The target is an acylphosphatase from Bacillota, a small enzyme that hydrolyzes acyl phosphates. The site on it combines a stretch of β-strand with the neighboring face of a helix, and the binder is a nanobody of 117 residues.

Target sequence: MMKRVNIEIFGRVQGVGFRYYSTQKANKLNISGWVTNRIDGSVEIDAQGEEKSIEKFIEWTKSGPSYARVDNINIKEKEIKDLENHEFNIR

Starting nanobody: QLQLVESGGGLVQAGGSMRLSCAASGFISDMTVGWHRQAPGKQRELVAKISRDSIYYDDSVKGRFTISRDNTKNTVYLQMNSLKVEDTAVYYCAAELSGRGSINFYWGQGTQVTVSS

Folding the sequences together gives this model.
């Protein structure tokens, strides 16, 4: 079953490799979407894939890469998109 | 924003007991609250969690640790008995709150538990 989520990640999360490691993790889980740094210092991810893969991805974002300090995350489920490719990009 | 404050950590001899507290700045009755731990050089791992209708324990702590909550104090406890050196870690409280189409997950700052032999 396919699932799509938007994840906002707060803490010391920029400049610590979050976008790079998110891309690597998403590719291993066959997750499509994107990751970006927001002006307020948070990281935002839009992710779509198999439900179990999305659950594993969310679990990873709770801690992130080793140099990150995640204080909290917000997760919103969103409607599935029809995608012509399955890339996960840094925006 | 929900804040979580851990307390009760410290130094204890192997075989001893310790109780950790996680005080929340909001109502916890509908939250899933868990304790995680991170030993030096290791990844943070779930130890126990309590939701409205279930409790989970990692196999490494079953029978020794008990999670409980007091909704009137907005506090979740981790009673740790028969402590082992391997239980040495920073213990983090975590809470998951669902509402209005979103899920929020929060970490506390952590409390150190050191078990000496």
């Amino acid at each position: 079953m396919m699932k799509r989520v938007n994840i906002e990640i707060f803490g010391r999360v920029q400049g610590v490799g979050f976008r790079y490691y998110s891309t690597q993790k998403a590719n291993k889980l066959n997750i499509s979407g994107w990751v970006t740094n927001r002006i307020d210092g948070s990281v935002e991810i839009d992710a779509q894939g198999e439900e179990k893969s999305i659950e594993k991805f969310i679990e990873w974002t709770k801690s992130g890469p080793s140099y990150a300090r995640v204080d909290n995350i917000n997760i919103k489920e969103k409607e599935i998109k029809d995608l012509e490719n399955h890339e996960f990009n840094i925006r | 924003q929900l804040q979580l404050v851990e307390s009760g950590g410290g130094l204890v001899q192997a075989g001893g007991s310790m109780r950790l507290s996680c005080a929340a700045s909001g109502f916890i009755s509908d939250m899933t609250v868990g304790w995680h731990r991170q030993a030096p050089g290791k990844q943070r791992e779930l130890v126990a969690k309590i939701s409205r209708d279930s409790i989970y324990y990692d196999d490494s702590v079953k029978g020794r640790f008990t999670i409980s909550r007091d909704n009137t104090k907005n506090t979740v406890y981790l009673q740790m008995n028969s402590l082992k050196v391997e239980d040495t870690a920073v213990y983090y409280c975590a809470a998951e709150l669902s509402g209005r189409g979103s899920i929020n997950f929060y970490w506390g700052q952590g409390t150190q538990v050191t078990v000496s032999s």

Every structure and binding outcome here comes from computation, not experiment. Numbering runs sequentially along each chain rather than following an antibody scheme.

The target's strand spans V70 to E77, and its helix presents E55, I58, E59 and K62. The nanobody lays its third variable loop, CDR3, along the strand. Binder I103, F105 and framework residue W107 form backbone hydrogen bonds with target I75, I73 and D71, respectively, while binder E96 makes a salt bridge with target K62. All substitutions are in the binder, and each step is compared with the running best, initially the starting design.

## Step 1: L97R

L97R, in CDR3, ranks far better. Neither leucine nor arginine makes a steady target contact here, so the effect appears indirect. Elsewhere, binder G101 gains a backbone hydrogen bond with target E77, while binder S102 and N104 lose their packing against target K76 and N74. Arginine may favor a loop shape that extends the strand pairing. L97R is carried forward.

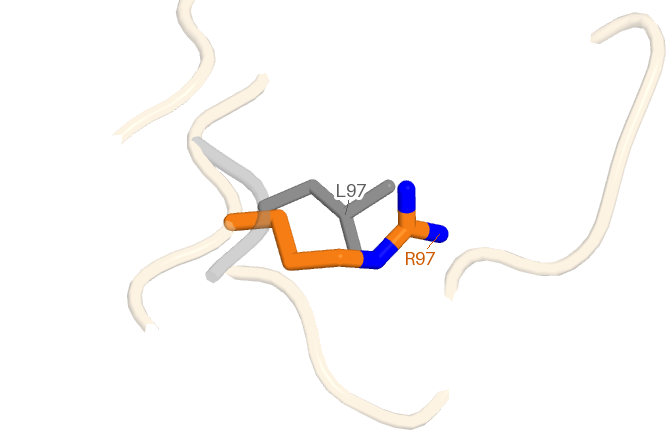
L97R, with no target residue near enough to draw; close-ups show the old side chain in gray, the new one in orange and target residues in blue. Throughout, dashed lines are the polar contacts of just the one model drawn; the discussion ignores those that don't recur across predictions.

## Step 2: N104V

With N104V in CDR3, predicted affinity falls sharply. Asparagine hydrogen-bonds to target N74, whereas valine only grazes target I73 and N74. Valine generally suits strands, but its side chain cannot donate or accept a hydrogen bond, which probably accounts for the loss. N104 stays.

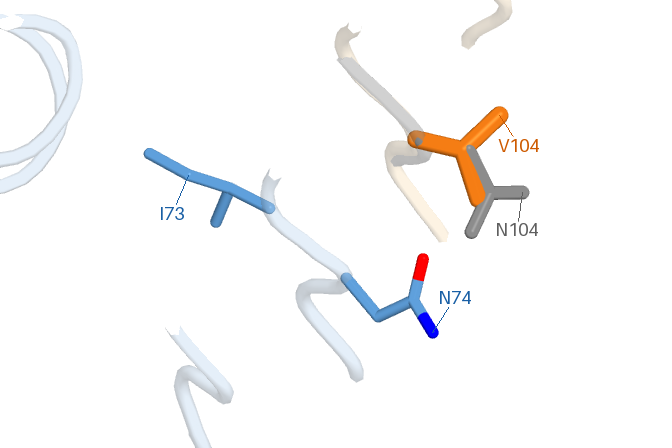
N104V beside target I73 and N74.

## Step 3: E96W

The CDR3 substitution E96W ranks far worse. Glutamate pairs with the positive charge of target K62, and with tryptophan the binder can no longer be placed reliably. Losing the salt bridge is a plausible cause, though the bulky ring may also disturb the loop. The running best keeps E96.

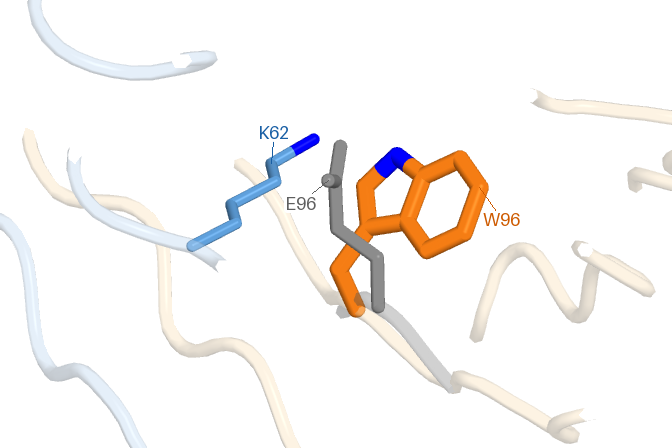
E96W with target K62.

## Step 4: S102G and I103D

Together, S102G and I103D in CDR3 are expected to hurt greatly. In the running best, S102 lightly brushes target I75 and K76, while I103 both packs against I75 and pairs with its backbone. The variant has no dependable binding arrangement. Aspartate puts charge at a hydrophobic contact and glycine may loosen the loop, but their effects cannot be separated. Neither is kept.

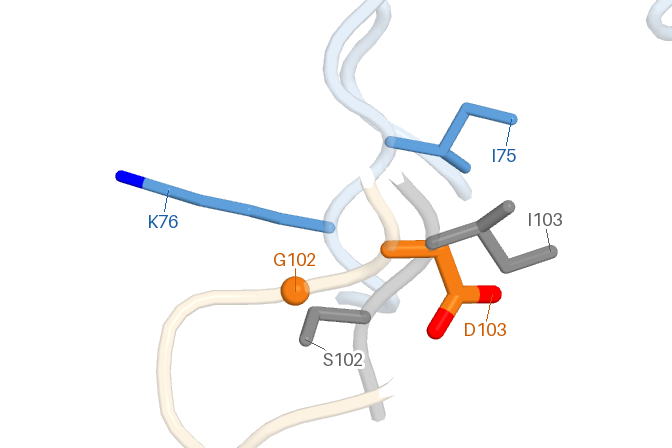
S102G and I103D near target I75 and K76.

## Step 5: M31F and S102T

Combining M31F in CDR1 with S102T in CDR3 gives a design that ranks higher. Position 31 has no lasting target contact before or after, and threonine, like serine, only skims target I75 and K76. The contacts do not explain the gain, and neither substitution can be credited alone. Both join the running best.

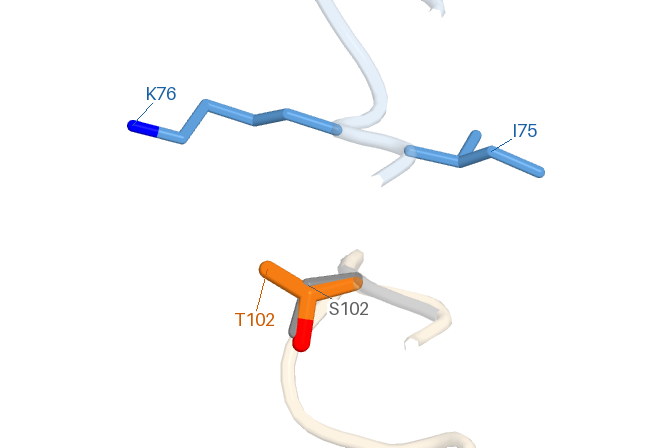
S102T alongside target I75 and K76.

## Step 6: S29A

S29A, in CDR1, leaves the ranking about the same. Neither residue engages the target steadily, so the serine hydroxyl seems to matter little to the interface. The substitution is not adopted.

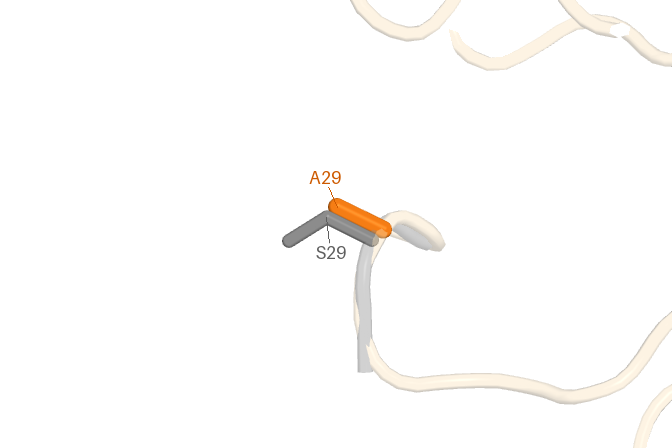
S29A, with no target residue close enough to show.

## Step 7: S98R

Predicted affinity rises with S98R in CDR3. Serine has no stable target contact, but arginine forms a salt bridge with E55 on the target helix. Its long, positively charged side chain apparently reaches an acidic partner that serine cannot, adding an attachment beside the paired strands. R98 is carried forward.

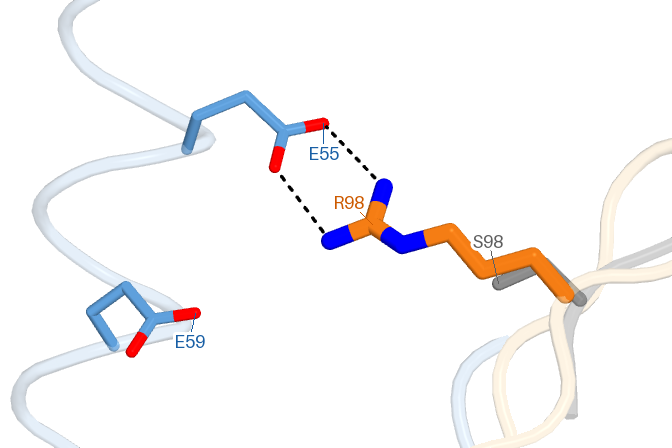
S98R with target E55 and E59.

## Step 8: Y106F

Y106F, at the end of CDR3, ranks about level with the running best. Both rings rest against target N72, suggesting that this contact does not need the tyrosine hydroxyl. Y106 remains.

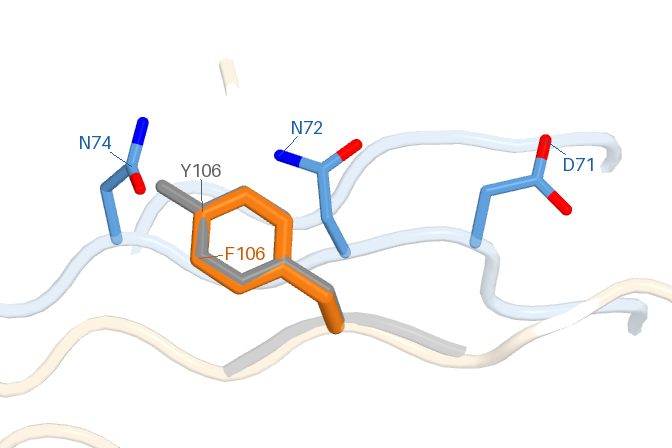
Y106F near target D71, N72 and N74.

## Step 9: G101A

G101A in CDR3 makes little difference to predicted affinity. Alanine preserves the backbone hydrogen bond with target E77, and there seems to be room for its methyl group. The running best retains glycine.

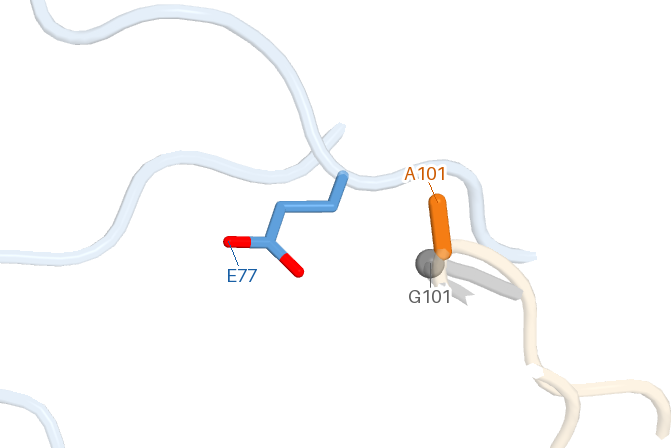
G101A beside target E77.

## Step 10: F105H

The design with F105H in CDR3 ranks lower. Phenylalanine lies against target K62 and pairs with the backbone of target I73. Histidine keeps both interactions and adds packing against I73. Nearby charges also shift: binder R98 comes close to the like-charged target K62, while binder E96 is no longer close to the like-charged target E59.

The smaller, more polar ring may be a poorer partner for the hydrocarbon portion of the lysine, and the new repulsion may contribute. Keeping a contact does not guarantee keeping its quality. F105 stays.

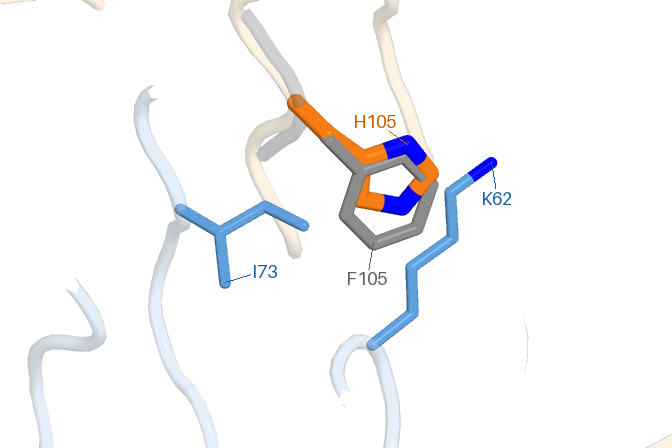
F105H with target K62 and I73.

## Step 11: G101D

G101D leaves the ranking essentially unchanged. The backbone bond to target E77 persists. Although both residues are now acidic, their side chains presumably avoid each other well enough to limit repulsion. Aspartate is not carried forward.

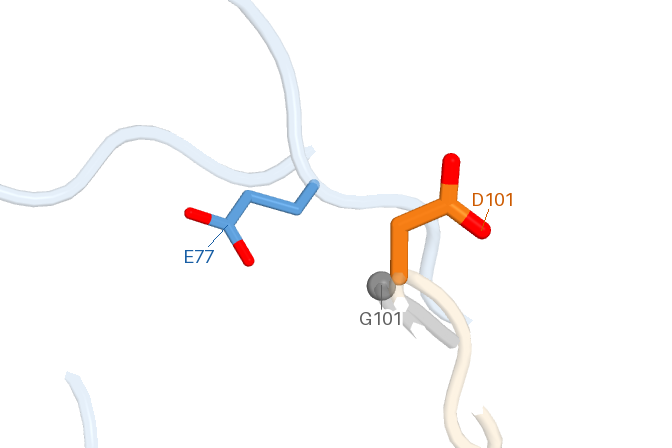
G101D next to target E77.

## Step 12: R98S and F105N

Predicted affinity falls steeply when R98S is combined with F105N. The pair removes both the arginine that bridges to target E55 and the ring that covers target K62, and the resulting placement is too uncertain to assign contacts. Steps 7 and 10 suggest that both losses could matter, but this comparison does not apportion them. Both substitutions are discarded.

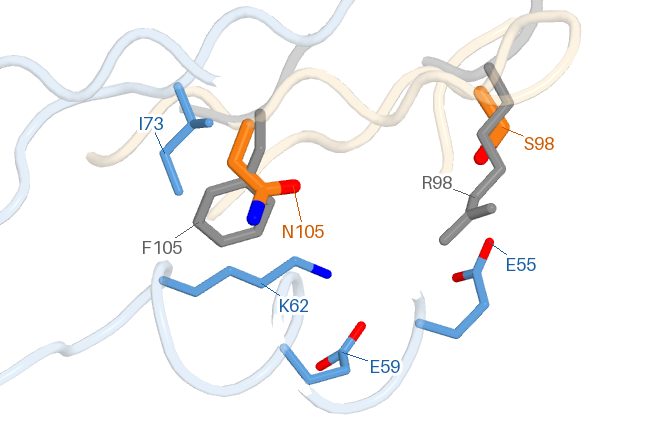
R98S and F105N, with the variant laid onto the earlier pose near target E55, E59, K62 and I73.

## Step 13: F105D and Y106N

F105D with Y106N ranks far lower. The original rings pack against target K62 and N72, respectively, and no trustworthy pose emerges with the smaller polar residues. Aspartate might seem a natural partner for lysine, but any attraction apparently fails to offset the combined loss of aromatic surface. The running best keeps both rings.

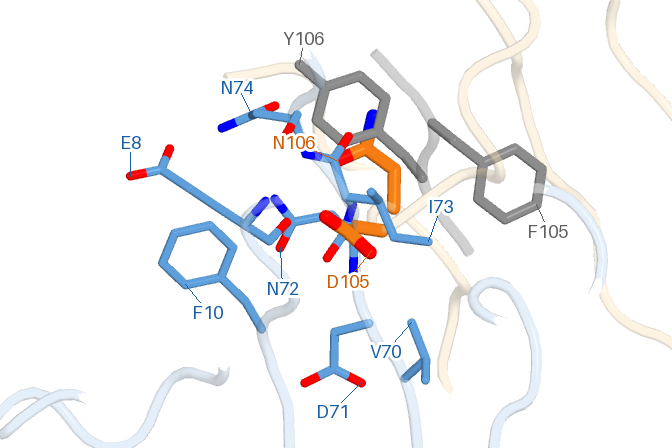
F105D and Y106N, with the variant laid onto the earlier pose beside target E8, F10 and V70 through N74.

## Step 14: G101E

G101E is expected neither to help nor to hurt appreciably. Glutamate maintains the backbone bond with target E77, as alanine and aspartate do. This position therefore seems to contribute mainly through its backbone, and G101 stays.

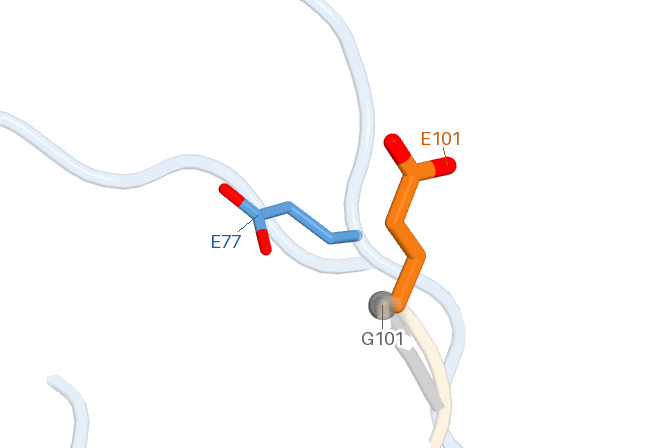
G101E with target E77.

## Step 15: T102V

With T102V in CDR3, the ranking holds about steady. Valine resembles threonine in shape and makes the same slight contact with target I75 and K76, so the hydroxyl appears dispensable. Binder R98 again approaches target K62, this time without an evident penalty, which cautions against blaming that repulsion alone in step 10. T102 is retained.

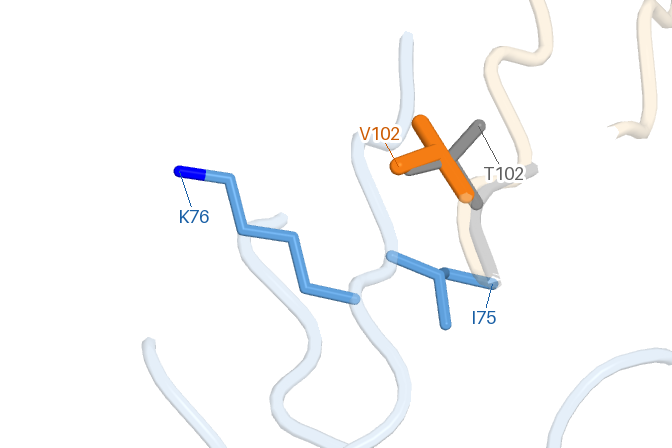
T102V near target I75 and K76.

## Step 16: R98Q and F105I

The pair R98Q and F105I ranks far worse. Neutral glutamine loses the salt bridge to target E55 and finds no steady replacement. Isoleucine still lies against target K62, but its backbone pairs with target D71 instead of I73, and the binder adopts a different pose. This suggests a slip in the alignment of the strands, though neither substitution is isolated as the cause. Neither is kept.

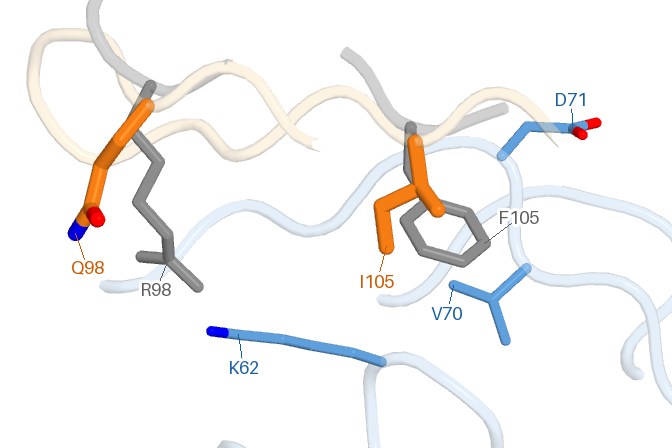
R98Q and F105I, with the old binder laid onto the new pose near target K62, V70 and D71.

## The final design and what the target wants

The overall best is the design from step 7, carrying M31F, L97R, S98R and S102T. It ranks far better than the start, and its interface is predicted with confidence.

Final sequence: QLQLVESGGGLVQAGGSMRLSCAASGFISDFTVGWHRQAPGKQRELVAKISRDSIYYDDSVKGRFTISRDNTKNTVYLQMNSLKVEDTAVYYCAAERRGRGTINFYWGQGTQVTVSS

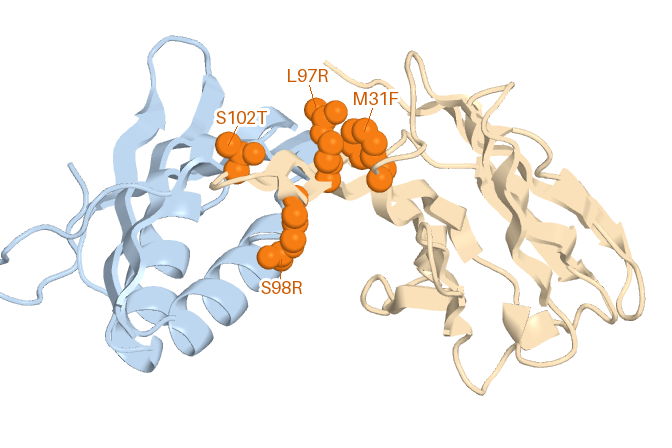
The whole final complex, with the target in pale blue, the binder in pale orange and side chains that differ from the start as orange spheres.

The predictions favor a binder that pairs with the target strand, joining the backbones of binder G101, I103, F105 and W107 to target E77, I75, I73 and D71. Along this stretch, they favor asparagine at 104 to hydrogen-bond with target N74, phenylalanine at 105 against target K62, and tyrosine or phenylalanine at 106 against target N72. The best model also has hydrophobic I103 against target I75, and W107 touching target V70 and bonding to the backbone of K62, although neither binder residue is varied alone.

Toward the helix, the predictions favor complementary charges: binder E96 for target K62 and binder R98 for target E55. Arginine at 97 is expected to help greatly without a steady contact of its own, and F31 with T102 is favored as a pair. Binder position 101 tolerates alanine or an acidic residue, 102 tolerates valine, and 29 tolerates alanine.

The changes to avoid, by these predictions, are those that remove either salt bridge, give up the hydrogen bond at 104, or put polar side chains in place of the hydrophobic and aromatic ones along the paired strand.